The target is the dual-action ribosomal maturation protein DarP, from Pseudomonadota.

Target sequence: MRHNADDLSDDAGDPDDRPSKSQRKRDSDALQNLGKELITLSTERLAKIAMSDTLRNAVREAQRLTKNEAKRRQLQYIGKLMRSEDPSPIRAALDELAGISNAANERMHRLERLREQLLENEAAALDDITAAHPQADVQHLRQLRRNALREKMENRPPRAYREIFQVLKALAEERNEE

Starting minibinder: MPTEKEYYEQLNGLIKLIKDNPDIPKSSAKRMLLIFQEDALEVYEKSPKLQKKYEKFLEYLDKQ

Here is the predicted structure of the unmutated complex.
Amino acid sequence: MRHNADDLSDDAGDPDDRPSKSQRKRDSDALQNLGKELITLSTERLAKIAMSDTLRNAVREAQRLTKNEAKRRQLQYIGKLMRSEDPSPIRAALDELAGISNAANERMHRLERLREQLLENEAAALDDITAAHPQADVQHLRQLRRNALREKMENRPPRAYREIFQVLKALAEERNEE
Amino acid sequence: MPTEKEYYEQLNGLIKLIKDNPDIPKSSAKRMLLIFQEDALEVYEKSPKLQKKYEKFLEYLDKQ
């Protein structure tokens, strides 16, 4: 785990597994810049991003501060907080809010929508699936659908629900060459 | 729902933040602009003033 001490102070007591000073500065700058992005969000948008209450309150305080020095110090604090929390979910949420997606993310969302269609309208979804993928195991998909609905009704772990996604993903990765 | 004036002030504040912090990566700056545009979309579509300021700044960023 990286230590922020060298980036924020002259603390000589840091652990022996320390990245270079230049790398820690770049990482700390990146987290502080991420904090600058967060403070530009509306209350509604900020509330939808998963983060600790401590971090959320710190961002809200930075949004309220009007003096440059106080805001700058708060942004440094926010950066420190984000180092103790994994920033990856925050980066993903910001991309989603901006409508930024990549092919893999878009494909995943398509498969998720197809799974929901299978649960809502079995016949129509199976018709679409078999039209696109004649090799699809229709009986297997019907069984998984029944199991997924039962899991939901019984508040059980969503094993069949998750398996539907994997089956649909495997079908989408196979090309139907004619 | 914020007014055109309120969104214009938000956009001005966003522009100032990005210009005052040149170490913000261009991709991050564009992400902030896209989120602003999504938040303001209904007002933005009906506001040539807001559109002009947004597009001018986006053009500026592309040249950086």

However plausible they look, all structures and binding effects here are predictions, not measurements.

## Step 1

In binder helix 2, I35 rests against target L41, L94, L97 and A98, E38 grazes the surface, and D39 forms a salt bridge with target R45. Are I35->L, E38->M and D39->L a gain or a loss for binding?

A large predicted loss, with no reliable pose. Leucine cannot pair with arginine, so removing D39 is one likely cause. The starting design remains the current lead.

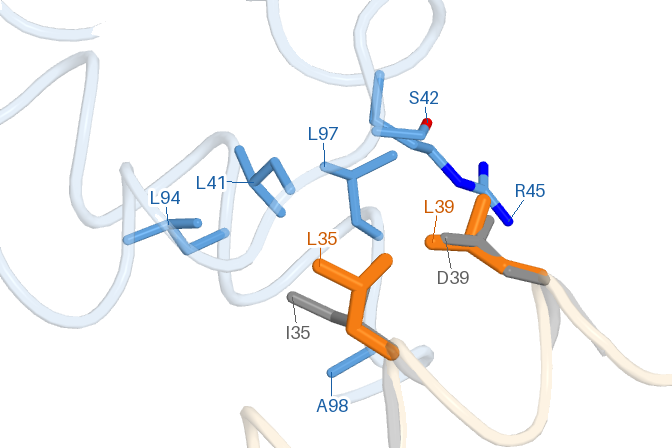
I35->L and D39->L are overlaid on the earlier pose, with old side chains gray, new ones orange, and target residues, including R45 and L97, blue. The close-ups each come from a single predicted structure, whose polar contacts are dashed; the text follows the consensus of the predictions, so the two can differ.

## Step 2

Also in helix 2, R31 pairs with target E37 and D95, M32 touches target E37, and I35 sits among the target's leucines. Would I regret ordering R31->Y, M32->L and I35->M?

Probably, as predicted binding is far worse and no convincing pose emerges. Tyrosine cannot supply the charge those acidic residues seem to favor, though the other mutations may contribute.

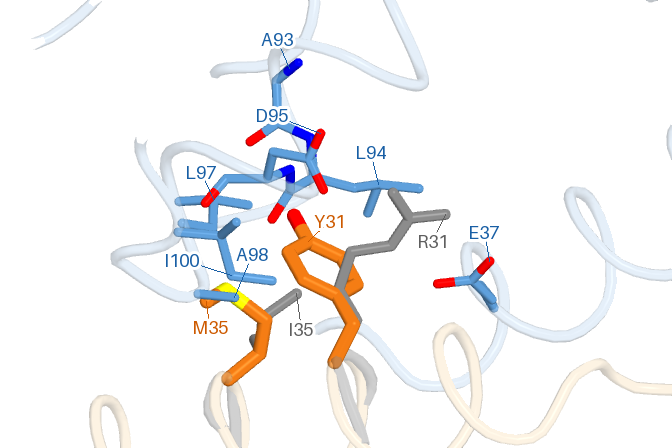
R31->Y and I35->M are overlaid on the earlier pose near target E37, L94 and D95.

## Step 3

In binder helix 1, Q10 and G13 make no lasting contact, while L17 brushes target K36 and T40. Would binding be better or worse after Q10->R, G13->Y and L17->F?

Better, by prediction, and this becomes the current lead. F17 settles against target K36, I39 and T40, Y13 grazes target K71, and R10 stays free. The larger ring at 17 plausibly fills space that leucine left open, although its effect is not isolated.

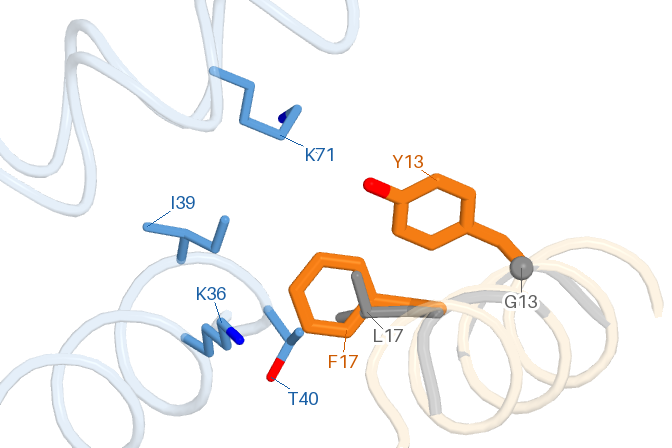
L17->F and G13->Y appear near target K36, I39, T40 and K71, with the old binder overlaid on the new pose.

## Step 4

In helix 2, S28 hydrogen-bonds to target E37, E38 lies against target I100 and S101, and A40 has no steady partner. Do S28->I, E38->A and A40->F impair binding?

No, they improve predicted binding, and all three join the current lead. I28 meets target N33, while A38 touches target L97 and hydrogen-bonds through its backbone to target R45 and S101. F40 makes no lasting contact. Elsewhere, binder D20 and N21 gain hydrogen bonds to target N68 and R72, respectively. Alanine may suit its partly hydrophobic surroundings better than charged glutamate.

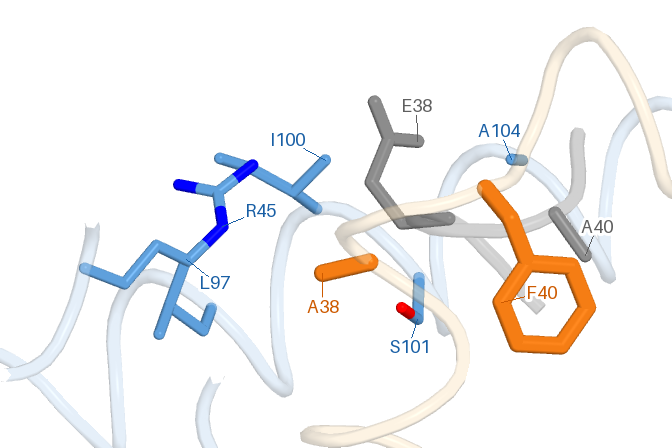
E38->A and A40->F are shown with target R45, L97 and S101.

## Step 5

Binder I35 occupies the target's leucine patch, Y44 in helix 2 touches target M108, and P48 in helix 3 meets target R162. Would you call I35->W, Y44->M and P48->Y a gain or a loss?

A large computed loss. W35 still reaches the leucines but loses target A98, M44 keeps its partner, and Y48 only skims target R162. The binder shifts, suggesting that tryptophan is too bulky for the patch.

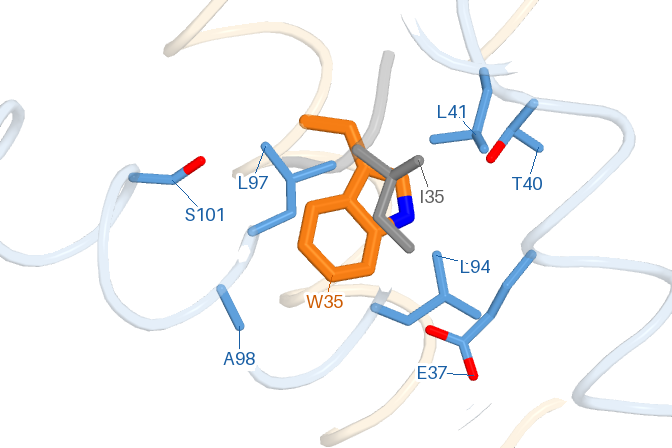
I35->W is shown among target L41, L94, L97 and A98.

## Step 6

Binder R31 pairs with target E37 and D95, D39 bonds with target S42 and R45, and E55 in helix 3 hydrogen-bonds to target H109. Are R31->K, D39->W and E55->T mutations I'd regret?

Probably, since modelled binding falls sharply and no trustworthy pose remains. Lysine keeps the charge with less reach, while tryptophan and threonine discard carboxylates. Together they may undo several polar anchors.

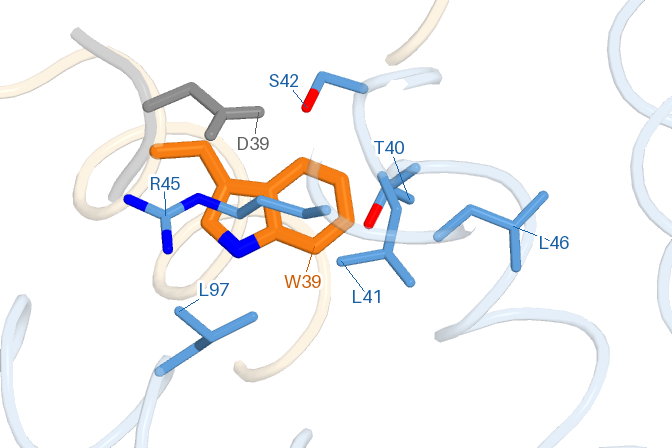
D39->W is overlaid on the earlier pose beside target S42 and R45.

## Step 7

Along helix 2, M32 lies against target K36, E37 and T40, F36 grazes target T40, and Q37 contacts target S101 and N105. Would the binder fare better or worse with M32->W, F36->H and Q37->N?

Far worse, the prediction suggests. W32 keeps the same partners, H36 has no steady one, and N37 bonds to target N105 but loses target S101. The pose moves, perhaps to accommodate tryptophan's bulk.

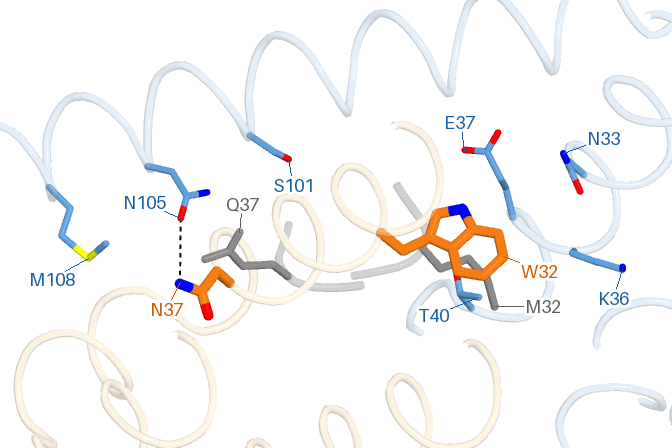
M32->W and Q37->N are shown with target K36, E37, T40 and N105.

## Step 8

Binder Q37 hydrogen-bonds to target N105, which Y54 in helix 3 brushes. Binder L41 in helix 2 nestles against target I100, S101 and A104. Do Q37->R, L41->K and Y54->F impair binding?

Yes, predicted binding is severely impaired. R37 hydrogen-bonds to target S101, F54 has no stable contact, and K41 lands near target R107. Trading hydrophobic packing for repulsion between positive charges is a likely cost.

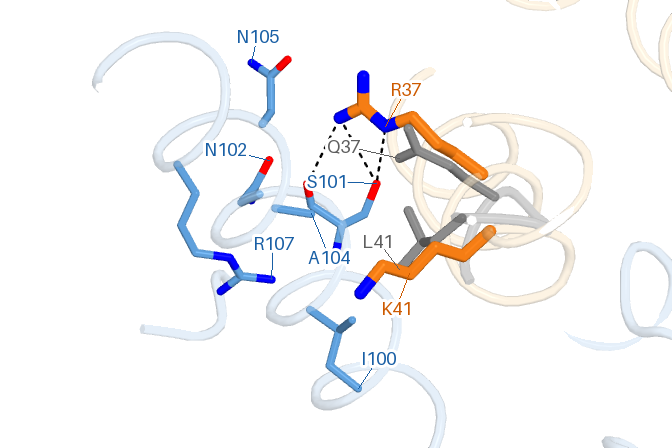
Q37->R and L41->K are shown with target S101, A104, N105 and R107.

## Step 9

Binder A38 sits against target L97, E45 in helix 2 touches target M108 and pairs with target K169, and E55 bonds to target H109. Is the variant with A38->W, E45->N and E55->Q a gain or a loss?

A loss, as modelled. W38 spreads across target R45, L97, I100, S101 and A104, N45 touches target M108 and F165 without the salt bridge, and Q55 disengages. Broader contact need not help: position 38 loses its backbone hydrogen bonds, possibly through crowding.

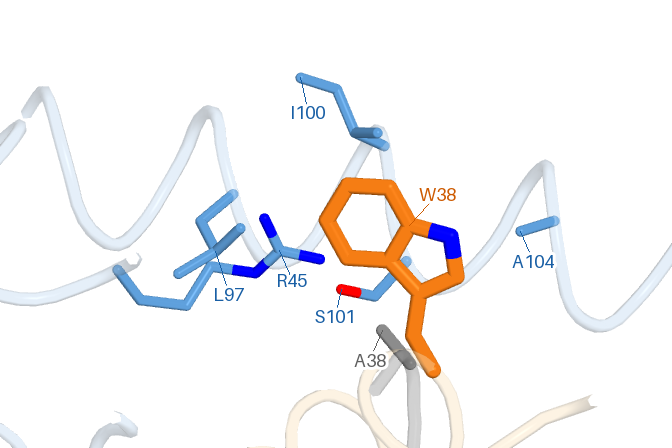
A38->W appears near target R45, L97 and S101, with the old binder overlaid on the new pose.

## Step 10

In helix 3, Q51 leans on target M108, Y54 skims target N105, and E55 bonds to target H109. Would ordering Q51->G, Y54->V and E55->G be cause for regret?

Probably, because binding is expected to weaken. None of the new residues holds a target contact, and the flexible glycines may also destabilize the helix.

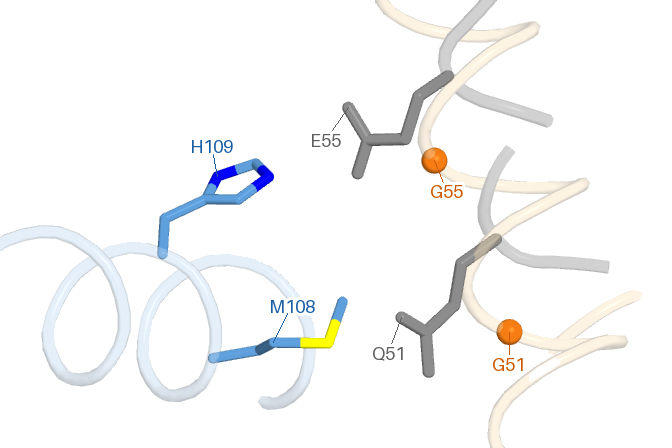
Q51->G and E55->G are shown beside target M108 and H109.

## Step 11

Binder F17 touches target I39 and K71, I28 meets target N33, and binder L41 covers target I100, S101 and A104. Is binding better or worse after F17->L, I28->S and L41->K?

Much worse, by computation. L17 only brushes the target, S28 regains its hydrogen bond to target E37, and K41 again approaches target R107. Both variants carrying K41 fare badly, which points to repulsion, though neither tests it alone.

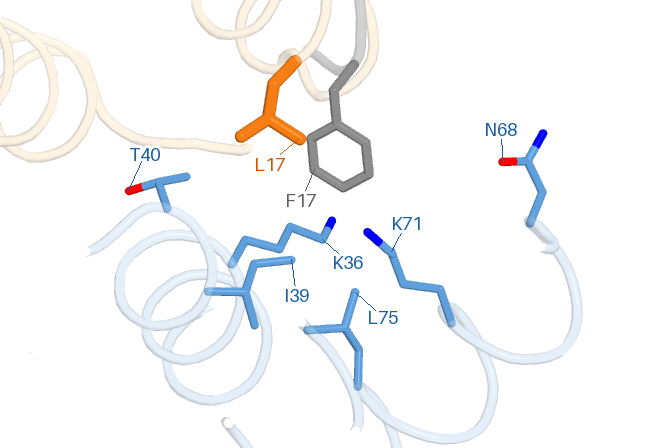
F17->L is shown with target K36, I39, T40 and K71.

## Step 12

P25, in a binder loop, grazes target N33. Binder Q37 contacts target S101 and N105, and E45 reaches target M108 and K169. Do P25->S, Q37->K and E45->D harm binding?

Yes, predicted binding suffers. S25 and D45 lack steady contacts, K37 keeps only the bond to target N105, and binder Y44 and Q51 come away from target M108. The lost packing around that methionine may explain part of the decline.

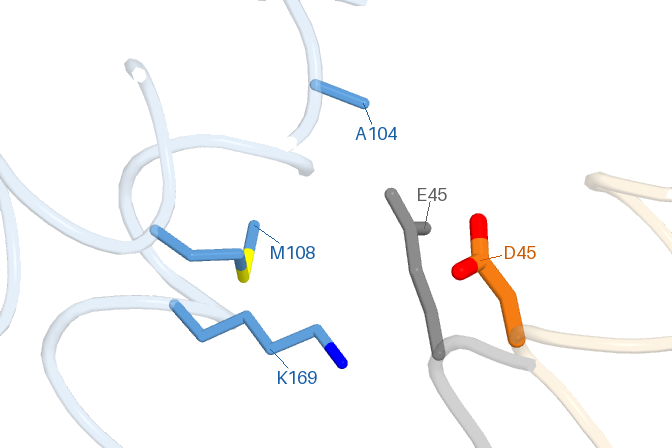
E45->D is shown near target A104, M108 and K169.

## Step 13

Binder R10 and F36 lightly touch target T40, while I28 rests on target N33. In your view, are R10->M, I28->H and F36->H a gain or a loss?

Seemingly neither: the prediction is a wash, and the current lead stays. M10 is free, H28 hydrogen-bonds to target E37, and H36 to target T40. These gains may be offset by lost bonds to target N68 and R72. The result also suggests that F36->H was not the main problem in step 7.

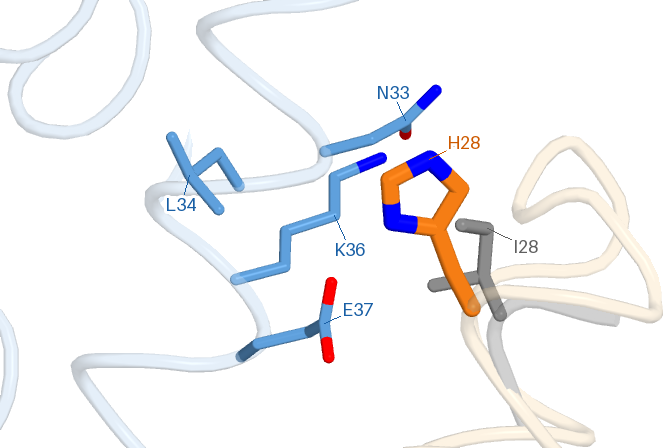
I28->H is shown beside target N33 and E37.

## Step 14

In helix 2, L34 lies against target A98, S101 and N102, and A38 makes backbone bonds to target R45 and S101. Binder E55 bonds to target H109. Might I regret L34->H, A38->T and E55->Q?

Probably, as computed binding drops. H34 retains only target S101, T38 makes just glancing contact, and Q55 loses its partner. Histidine may pack less well than leucine, and branched threonine may fit poorly where alanine sat.

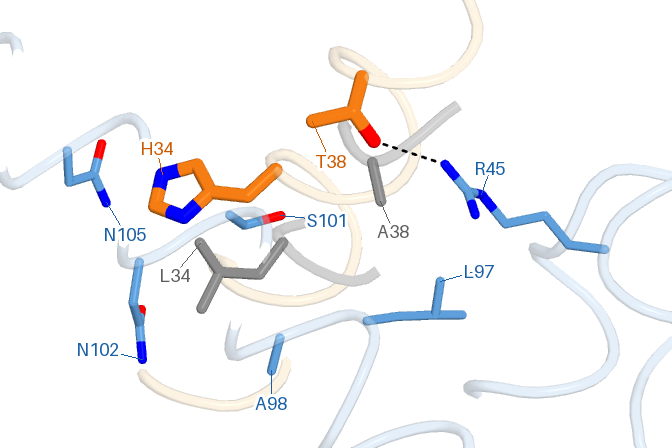
L34->H and A38->T are shown with target R45, A98, S101 and N102.

## Step 15

In helix 1, R10 skims target T40 and S42, and D20 hydrogen-bonds to target N68. Binder E45 pairs with target K169. Would binding be better or worse after R10->M, D20->A and E45->S?

Neither, as it is predicted to be similar, so the current lead is kept. M10 has no steady partner, and A20 and S45 only graze the target. Binder N21 now bonds to target N68, perhaps compensating. The salt bridge at 45 looks dispensable, so its loss alone is unlikely to explain steps 9 and 12.

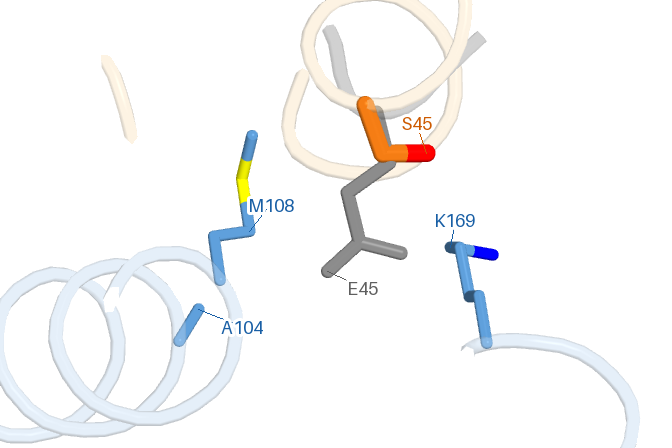
E45->S is shown near target A104, M108 and K169.

## What DarP wants from a binder

The best design overall comes from step 4 and is predicted to bind far better than the start, with a confidently modelled interface. It carries Q10->R, G13->Y, L17->F, S28->I, E38->A and A40->F.

Final sequence: MPTEKEYYERLNYLIKFIKDNPDIPKSIAKRMLLIFQADFLEVYEKSPKLQKKYEKFLEYLDKQ

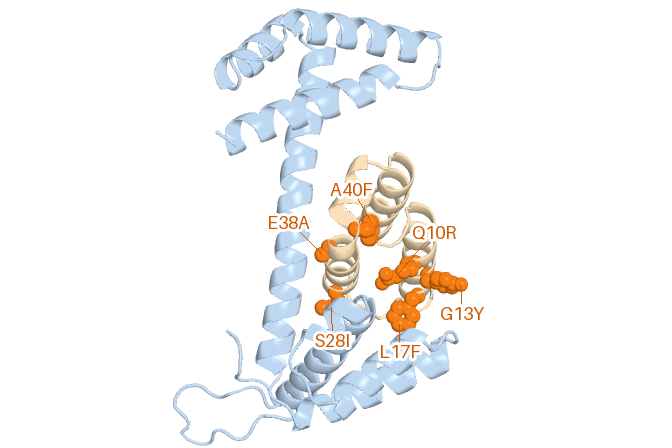
The whole final complex shows the target in pale blue and the binder in pale orange, with side chains that differ from the start as orange spheres.

Because the mutations come in groups, preferences at single positions are inferences. The predictions favor an interface carried by binder helix 2, with medium-sized hydrophobic side chains: M32 against target K36, E37 and T40, L34 beside target A98, I35 in the leucine patch, and binder L41 against target I100 and A104. They also favor a small alanine at 38 and, in helix 1, an aromatic F17.

Around this core, they favor matched polar partners: binder R31 with target E37 and D95, D39 with target S42 and R45, Q37 with target S101 and N105, and E55 with target H109. Binder positions 10, 20, 28 and 36 appear more tolerant, and 45 can accept serine.

The predictions argue against tryptophan at binder positions 32, 35, 38 or 39, removing the charges at 31 or 39, stripping helix 3 of its contacting side chains, and placing a positive charge at 41 beside target R107.